The starting design is an antibody Fv that sits along a strand and an adjacent helix of its target, a UPF0033 domain-containing protein from Candidatus Synechococcus spongiarum. All structures and binding effects described here are computed, and none is measured.

Target sequence: MGLDLRGVPCPLNAVRCQLAFEKLTVGEGLRVTLDSGEPLESVVRQFLDAGQQVDVEINSEQDATVLVTRLSP

Starting design: VH: EVQLVQSGAEVKKPGASVKVSCKASGYTFTDYNIHWVRQAPGQGLEWIGGISPGEPFKYYRRKFQGRVTMTADTSTSTVYMELSSLRSEDTAVYYCARALLLSGDLSSALAYWGQGTLVTVSS VL: DVQVTQSPSSLSASVGDRVTITCRSSQSLVRSDGKKLLSWYLHKPGKAPQLLIYDASNRFSGVPDRFSGSGSGTDFTLTISSLQPEDFATYYCLQYWSLLRTFGQGTKVEIK

Predicted complex (target, then binder):
């Protein structure tokens, strides 16, 4: 599942990530592209705090793609 | 007395994979991120990515997408970087480096470095 | 991409000289809390890089006080007040805003 949330401000970007994440089963992944800085860091922290796997592919100074893998219900 | 000790030099053919280890000591392994940096002959330093051993969290530069895998083994306090589909351009000295700051602060300089591992890719 | 450009690319100097190296970023490296996300490294062939200065101006443990860093925004400077024989090396700046790390291209300091 993939989202492009560049240009979407906090906290709406985090809410949209959470809604998409809730559709996943364990082992499935969500790919989301986010602006660098607070949007990226807050989404990363959100899913790490929830006990999920987070992999970040850094595209540029301006944005990154986050892969969240659901490890738990 | 923080130490990072890396595995020995490797010679590989194009298309192969290499896995470099970085064994940490002198600190709590899960508290700090480990980064990987390389230097090809005649070139500057290039950052590859980082891993947080205490969380399932890793990050890397897009140019390495699909080719780099970083893992950590907390029982041995060792981080691994595997680079696949090797090309001659991947010939470099590969360094691991520990962040200065605790893993929760991602905006950290690179304080402690391993001795480097030469990987030579030649046909 | 964040561009981090060092100047000069190389220089020749004698023991005792004052050496100044600059690093310019394409965007501000100052975080909202004022932290300046640039560090300086010394690198000699066959050895690992060594951290000299972090957060623009803080000297890392064990680094001699002849090394100092300054700057803010997009412009940063490493100064070696009196060059010593062991200081002939290549120097790199590193930006670490957010998750991305970008090294400058390096400045080689050679004996005159």
């Amino acid at each position: 599942m993939g989202l492009d949330l560049r240009g979407v401000p906090c906290p709406l970007n985090a809410v949209r990530c959470q809604l998409a994440f809730e559709k996943l089963t364990v082992g499935e992944g969500l790919r989301v592209t986010l602006d660098s800085g607070e949007p990226l860091e807050s989404v990363v922290r959100q899913f790490l705090d929830a006990g999920q796997q987070v992999d970040v592919e850094i595209n540029s100074e301006q944005d990154a793609t986050v892969l969240v893998t659901r490890l738990s219900p | 007395e923080v130490q990072l000790v890396q595995s020995g030099a490797e010679v590989k053919k194009p298309g192969a994979s290499v896995k470099v280890s970085c064994k940490a000591s002198g600190y709590t392994f899960t508290d700090y991120n480990i980064h990987w940096v390389r230097q090809a002959p005649g070139q500057g330093l290039e950052w590859i990515g980082g891993i947080s051993p205490g969380e399932p969290f890793k990050y890397y530069r897009r140019k390495f997408q699909g080719r780099v895998t970083m893992t950590a083994d907390t029982s041995t306090s060792t981080v691994y970087m595997e680079l696949s589909s090797l090309r001659s351009e991947d010939t470099a000295v590969y360094y691991c480096a520990r962040a200065l700051l605790l893993s929760g602060d991602l905006s950290s300089a690179l304080a402690y470095w391993g001795q480097g591992t030469l990987v030579t890719v030649s046909s | 991409d964040v561009q981090v450009t060092q100047s000069p690319s190389s220089l020749s100097a004698s023991v005792g000289d004052r050496v100044t190296i600059t690093c310019r970023s394409s965007q501000s490296l100052v975080r909202s809390d004022g932290k300046k996300l640039l560090s300086w490294y010394l690198h000699k062939p066959g050895k690992a890089p060594q951290l000299l200065i972090y957060d623009a101006s803080n000297r890392f443990s064990g680094v001699p006080d002849r090394f100092s860093g300054s700057g803010s925004g997009t412009d940063f400077t490493l100064t070696i007040s009196s060059l010593q024989p062991e200081d002939f090396a290549t120097y790199y700046c590193l930006q670490y805003w957010s998750l991305l790390r970008t090294f400058g291209q390096g400045t080689k300091v050679e004996i005159k």

Numbering is sequential along each chain and follows no antibody scheme. Binder residues are marked heavy or light, and all others belong to the target. Heavy Pro56, Lys58, Tyr60 and Arg62, running from CDR-H2 into the framework, form backbone hydrogen bonds with the target strand at Val54, Val56 and Ile58. Heavy Phe57 lies between that strand and the helix, where heavy Glu55 forms a salt bridge with target Arg45. CDR-L3 covers the start of the helix and the nearby loops. Each variant is built on the best design so far, called the parent, and compared with it.

The first variant has tryptophan in place of heavy Phe57, aspartate in place of light Ser98 and valine in place of light Leu99. In the parent, the phenylalanine touches target Val44, Leu48 and Val54, the serine hydrogen-bonds to Glu41, and the leucine meets Leu40 and Val56. Predicted affinity is far lower, and no reliable complex emerges. Crowding by the indole and repulsion between aspartate and Glu41 are both plausible causes.

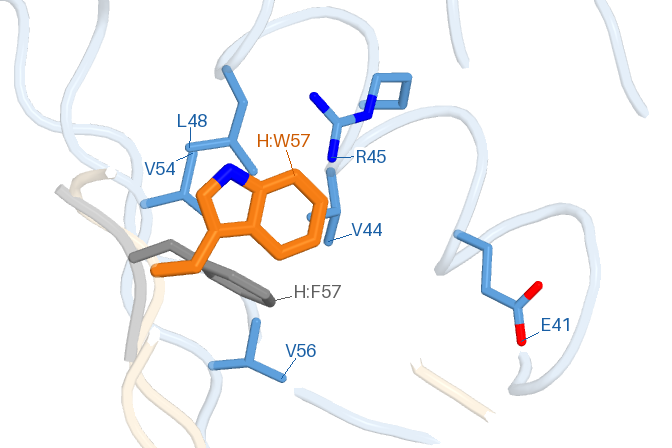
Tryptophan in place of heavy Phe57 is laid onto the parent's pose near target Val44, Leu48 and Val54, with the old side chain gray, the new one orange and target residues blue. These views use one predicted model apiece and draw its polar contacts as dashes; the text goes by what most predictions agree on, which may be fewer bonds.

Leucine in place of heavy Pro56 is combined with leucine in place of light Ser98 and histidine in place of light Leu100. The proline rests against target Gln53, the serine bonds to Glu41, and the original leucine touches Ile58 and Glu61. This variant ranks lower. The histidine gains hydrogen bonds to Ser36, Ser60 and Glu61, but the bond to Glu41 disappears, and a nonpolar neighbor may suit that carboxylate poorly.

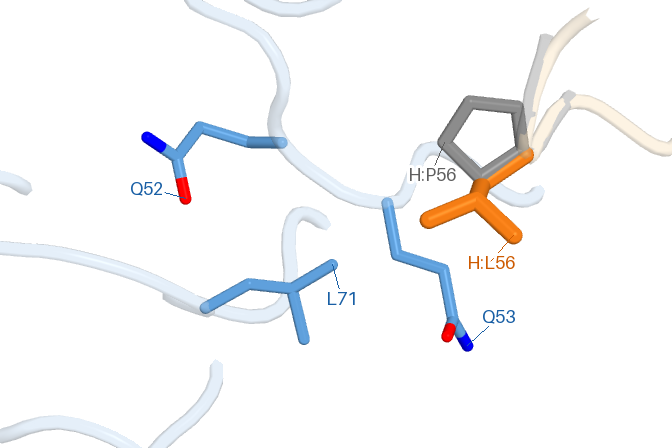
Leucine in place of heavy Pro56, with target Gln52, Gln53 and Leu71.

Tyrosine in place of heavy Phe57, against target Val44, Leu48 and Val54, comes with two replacements at sites lacking steady contact: leucine in place of heavy Asn33 and threonine in place of light Val30. The variant is predicted to bind far worse and cannot be placed with confidence. Burying a hydroxyl among nonpolar side chains may be costly, although the other replacements could contribute.

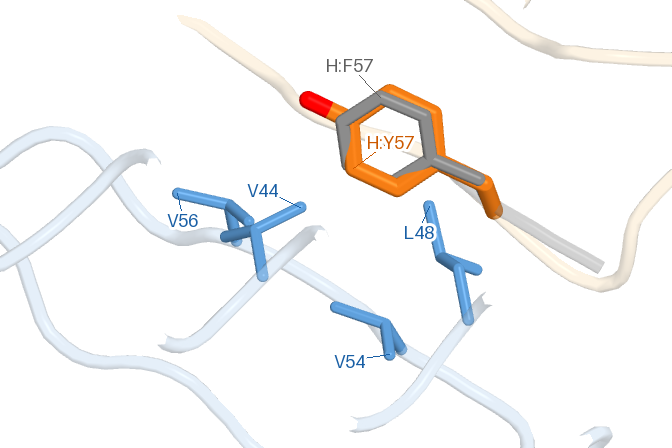
Tyrosine in place of heavy Phe57, with target Val44, Leu48, Val54 and Val56.

Isoleucine in place of heavy Phe57, at the same nonpolar patch, is paired with phenylalanine in place of heavy Lys58, which lies against target Asp55. The pair is predicted to weaken binding. The backbone hydrogen bonds survive, while the isoleucine touches Val56 instead of Val44. Either its branched shape or the loss of a positive charge beside Asp55 could be responsible.

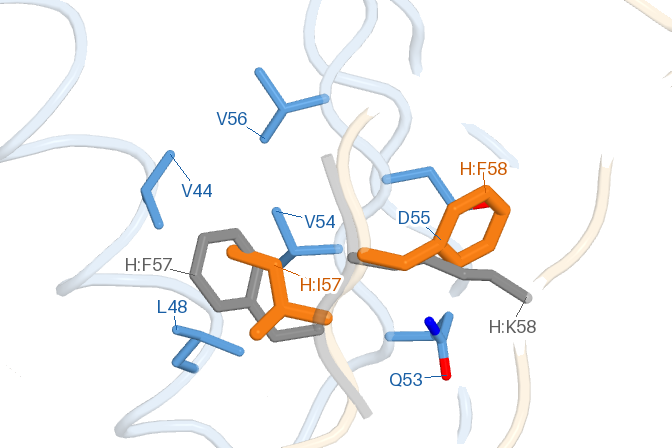
Isoleucine in place of heavy Phe57 and phenylalanine in place of heavy Lys58, with target Leu48, Val54, Asp55 and Val56.

Heavy Leu106, in CDR-H3, has no lasting contact with the target. With phenylalanine in its place, predicted affinity is about the same. The ring reaches Glu41, Val44 and Arg45 on the helix, but these contacts bring no clear benefit and the parent is retained.

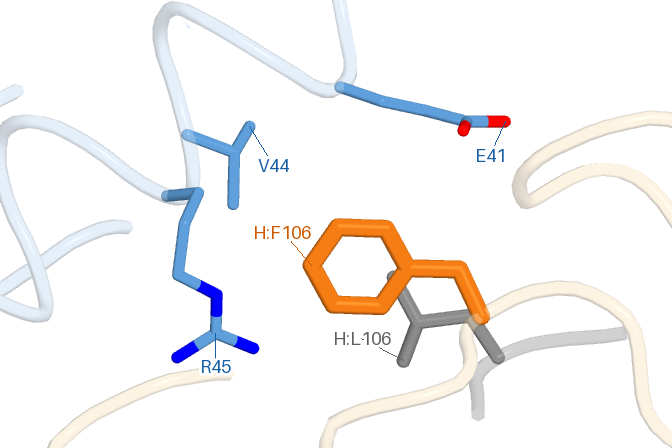
Phenylalanine in place of heavy Leu106, with target Glu41, Val44 and Arg45.

Histidine in place of light Ser98 changes only the hydrogen-bond partner of target Glu41. The variant ranks lower. Histidine keeps the bond and also presses against Gly37 and Glu41, while heavy Tyr59 loses contact with target Val56. This suggests that a larger side chain here disturbs the fit even when it supplies the bond.

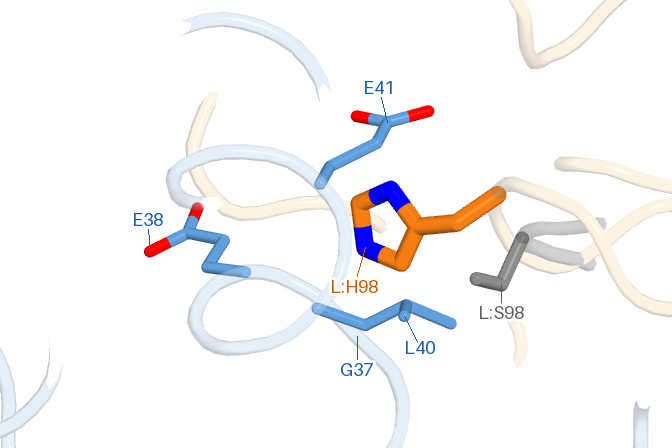
Histidine in place of light Ser98, with target Gly37 and Glu41.

Leucine in place of heavy Phe57 removes the ring that touches target Val44, Leu48 and Val54. Predicted affinity is higher, and this variant becomes the parent. The leucine keeps Leu48 and Val54 but gives up Val44, and heavy Pro56 now reaches target Leu48 too. The smaller side chain may let CDR-H2 settle closer to the helix.

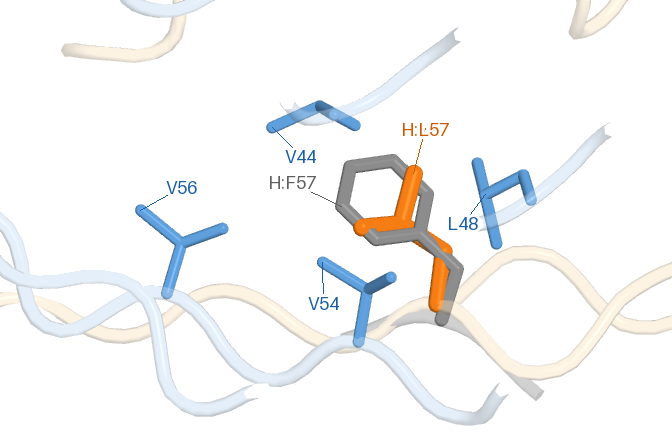
Leucine in place of heavy Phe57, with target Val44, Leu48, Val54 and Val56.

The next variant has isoleucine in place of heavy Pro56 and aspartate in place of heavy Leu57, residues that together touch target Leu48, Gln53 and Val54. It is predicted to bind far worse, with no dependable pose. A charge in the nonpolar patch is a likely cost, and removing the proline may also loosen the loop.

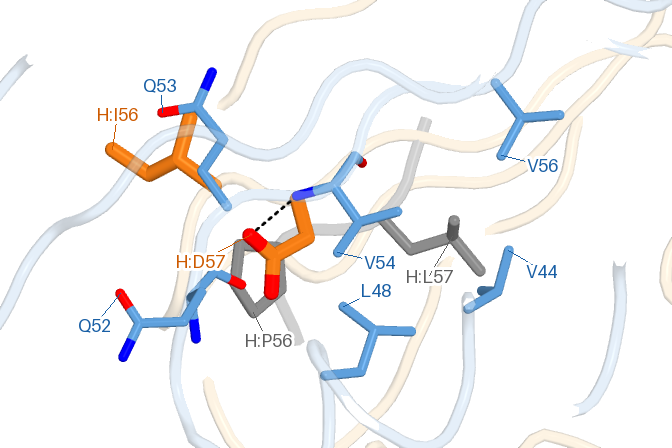
Aspartate in place of heavy Leu57 and isoleucine in place of heavy Pro56, with target Leu48, Gln53 and Val54.

Phenylalanine in place of light Trp97, which lies on target Ser36 and Gly37, accompanies glycine in place of heavy Leu101 and asparagine in place of heavy Asp105, neither in steady contact. The combination ranks far lower. The smaller ring only grazes Gly37. Lost coverage of this target loop may matter, as may a change in the shape of CDR-H3.

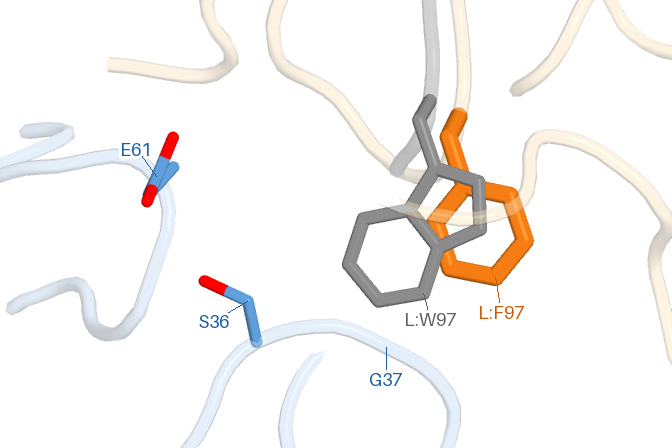
Phenylalanine in place of light Trp97, with target Ser36, Gly37 and Glu61.

Another variant carries isoleucine in place of heavy Leu57, arginine in place of light Ser98 and isoleucine in place of light Leu100. The old residues contact target Leu48 and Val54, Gly37 and Glu41, and Ile58 and Glu61, respectively. Predicted affinity is far lower, and the binding geometry is uncertain. Arginine could in principle pair with Glu41 but may be too large here, though its effect is not isolated.

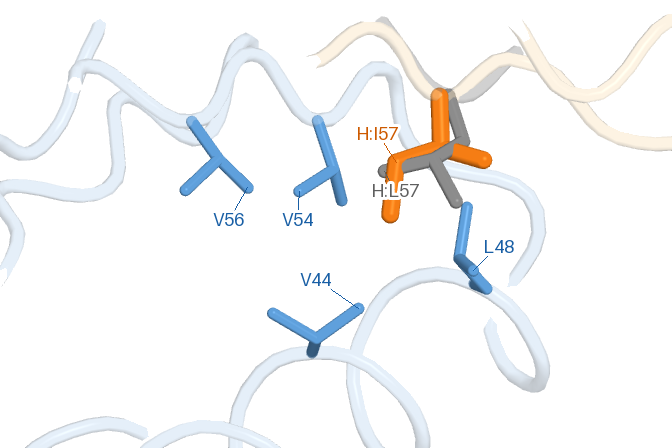
Isoleucine in place of heavy Leu57, with target Val44, Leu48, Val54 and Val56.

Tryptophan in place of heavy Leu57 joins glutamate in place of heavy Gly104 and asparagine in place of light Gln27. The leucine sits on target Leu48 and Val54, the glycine brushes Arg45, and the glutamine touches Glu61. Together they are predicted to weaken binding greatly, leaving no trustworthy pose. The indole may again be too bulky, but it is not tested alone.

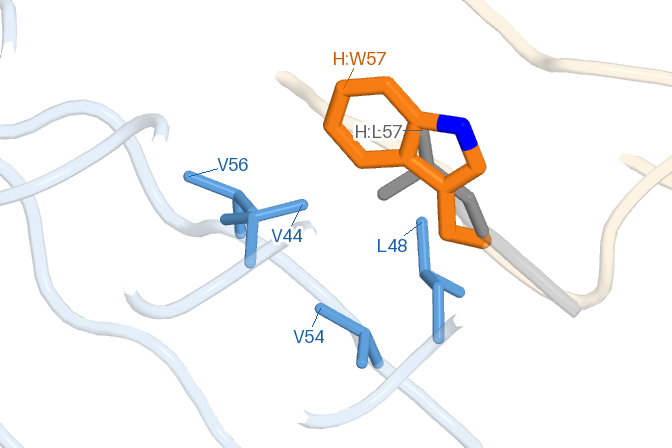
Tryptophan in place of heavy Leu57, with target Val44, Leu48, Val54 and Val56.

Glutamate in place of heavy Gly104, near target Arg45, is next paired with isoleucine in place of light Leu100, which touches target Ile58 and Glu61. This variant is predicted to bind worse. Both positions keep their contacts, and the glutamate forms no salt bridge. Heavy Tyr59 loses target Ile58, but small gains occur elsewhere, so the contacts offer no clear explanation.

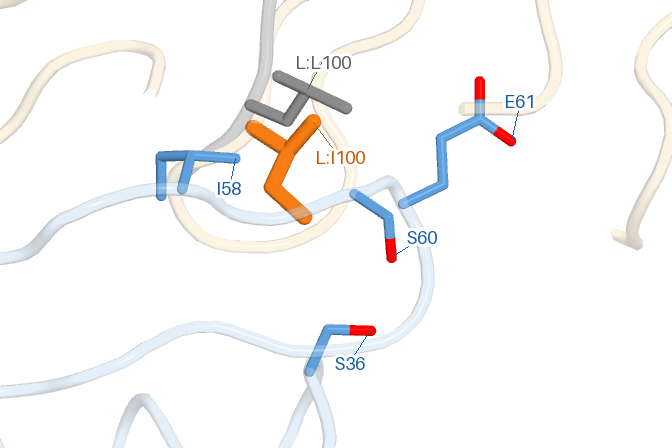
Isoleucine in place of light Leu100, with target Ile58, Ser60 and Glu61.

Phenylalanine in place of heavy Pro56 and tyrosine in place of heavy Leu57 put two aromatic rings where the parent meets target Leu48, Gln53 and Val54. The variant ranks far lower. The rings add contacts with Leu71, Val44 and Val56, yet heavy Glu55 loses both its salt bridge to target Arg45 and its contact with Leu48. The added bulk probably shifts the loop.

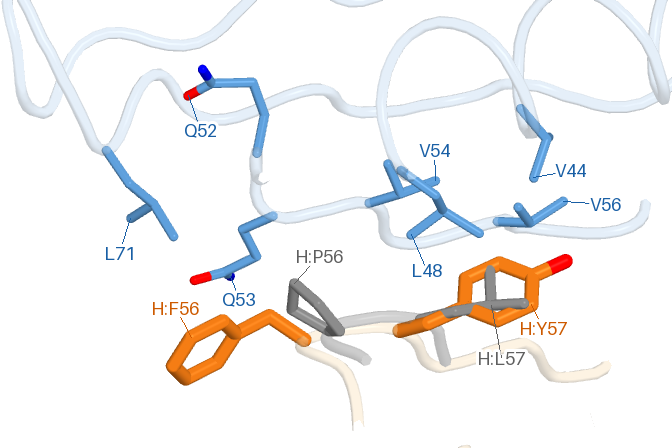
Phenylalanine in place of heavy Pro56 and tyrosine in place of heavy Leu57, with target Val44, Leu48, Gln53 and Leu71.

Phenylalanine in place of light Leu99 enlarges the side chain resting on target Leu40 and Val56. Predicted binding is essentially unchanged, and the parent stays. The ring additionally reaches Val44 and Ile58, a gain perhaps offset by the loss of a hydrogen bond from light Ser98 to the backbone of target Gly37.

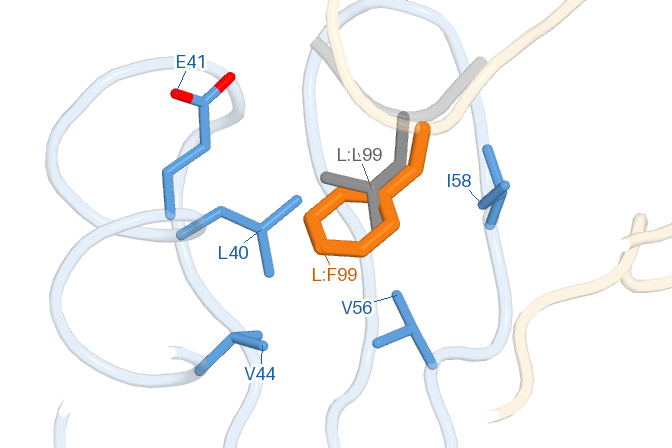
Phenylalanine in place of light Leu99, with target Leu40, Val44, Val56 and Ile58.

Phenylalanine in place of heavy Leu106, which still lacks steady contact, is now tested on the parent carrying heavy Leu57. The two designs rank about level, and the replacement is not kept. The ring touches target Glu41 and Val44, again without evident benefit.

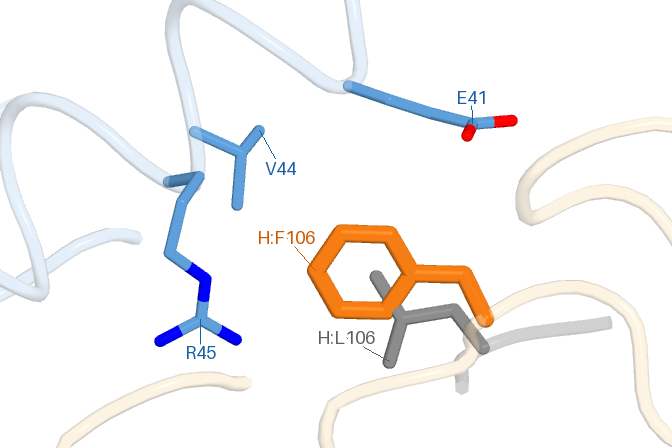
Phenylalanine in place of heavy Leu106, beside target Glu41, Val44 and Arg45.

Phenylalanine in place of heavy Leu106 is then combined with valine in place of light Leu29, in CDR-L1. Neither leucine holds a steady target contact. The pair is predicted to strengthen binding, and both are carried forward. The ring meets Glu41 and Val44 as before, while the valine makes no lasting contact. Since the phenylalanine alone is neutral, the valine appears to matter, by itself or with the ring, in a way the contacts do not explain.

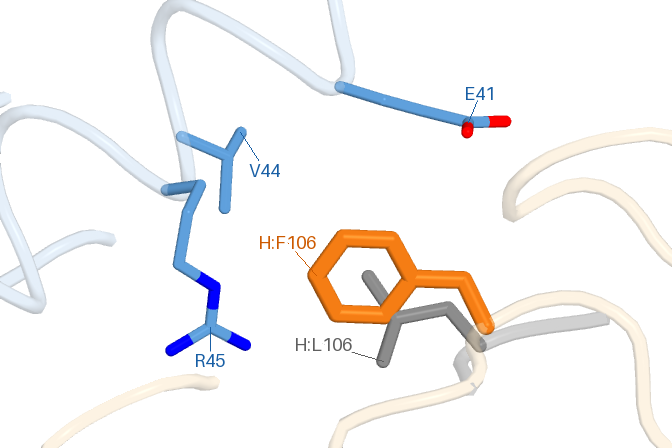
Phenylalanine in place of heavy Leu106, shown with target Glu41, Val44 and Arg45.

Aspartate in place of heavy Gly104 comes with threonine in place of light Val30 and phenylalanine in place of light Leu99. The glycine grazes target Arg45, the valine has no steady contact, and the leucine touches Leu40 and Val56. Predicted affinity is higher, making this variant the parent. The new ring contacts Leu40, Glu41, Val44 and Ile58, while the aspartate only brushes Arg45 and the threonine gains no contact. Light Phe99 and heavy Phe106 may cover the helix jointly, or the negative charge may favor Arg45 at a distance, but no single replacement can be credited.

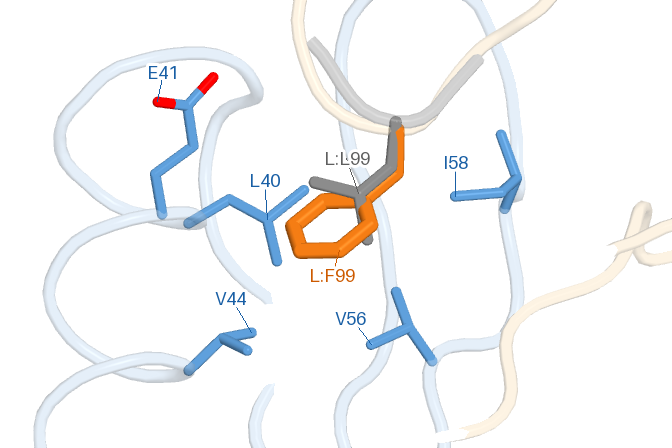
Phenylalanine in place of light Leu99, with target Leu40, Glu41, Val44 and Ile58.

Alanine in place of heavy Leu100 shortens a CDR-H3 side chain with no steady target contact. The variant ranks about the same and is not adopted. The alanine also stays clear of the target. Elsewhere, light Ser98 regains its bond to target Gly37 while heavy Glu55 loses its salt bridge, changes that may cancel.

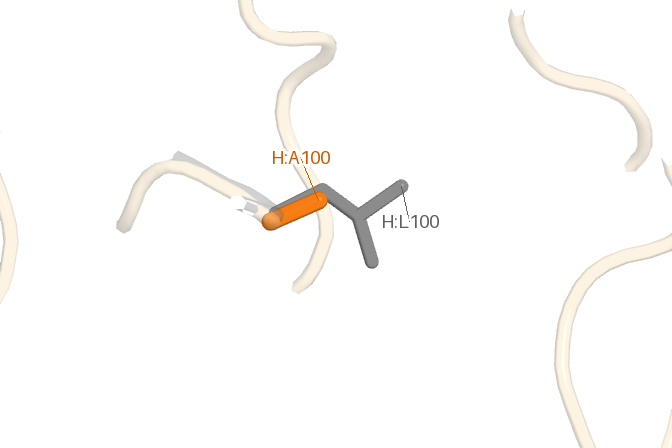
Alanine in place of heavy Leu100, with no target residue close enough to be drawn.

The best design overall carries heavy Leu57, Asp104 and Phe106 together with light Val29, Thr30 and Phe99. It is predicted to bind far better than the starting design, and its interface is modelled with confidence.

Final design: VH: EVQLVQSGAEVKKPGASVKVSCKASGYTFTDYNIHWVRQAPGQGLEWIGGISPGEPLKYYRRKFQGRVTMTADTSTSTVYMELSSLRSEDTAVYYCARALLLSDDFSSALAYWGQGTLVTVSS VL: DVQVTQSPSSLSASVGDRVTITCRSSQSVTRSDGKKLLSWYLHKPGKAPQLLIYDASNRFSGVPDRFSGSGSGTDFTLTISSLQPEDFATYYCLQYWSFLRTFGQGTKVEIK

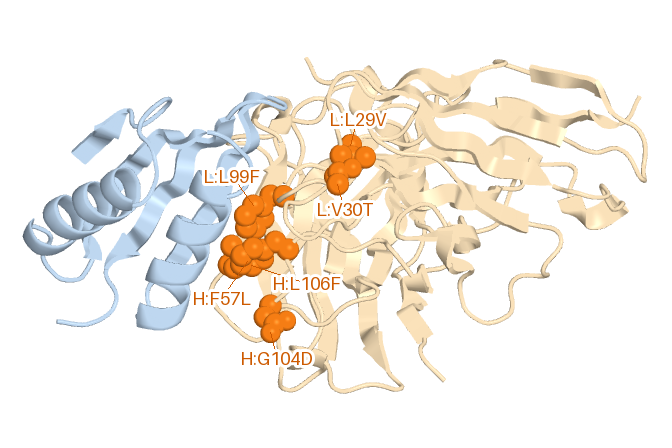
The whole final complex, with the target pale blue, the binder pale orange and side chains that differ from the start as orange spheres.

Against this target, the predictions favor a binder that pairs its backbone with the strand from Val54 to Ile58, through heavy positions 56, 58, 60 and 62, and covers the neighboring helix with nonpolar side chains. The clearest preference is for leucine at heavy 57, against target Leu48 and Val54. The favored design also keeps heavy Pro56, an acid at heavy 55 for target Arg45, and a small hydrogen-bond donor at light 98 for target Glu41. Light Trp97 covers target Ser36 and Gly37, and light Leu100 meets target Ile58 and Glu61. Phenylalanines at heavy 106 and light 99 extend coverage of the helix, but they are neutral alone and appear in higher-ranking variants only with other replacements.

The predictions disfavor larger side chains at light 98. On the weaker evidence of combined replacements, they also disfavor tryptophan, tyrosine, isoleucine or aspartate at heavy 57, and the loss of heavy Pro56, light Trp97 or light Leu100. Added contacts alone are a poor guide to predicted affinity, particularly when they come at the expense of existing ones.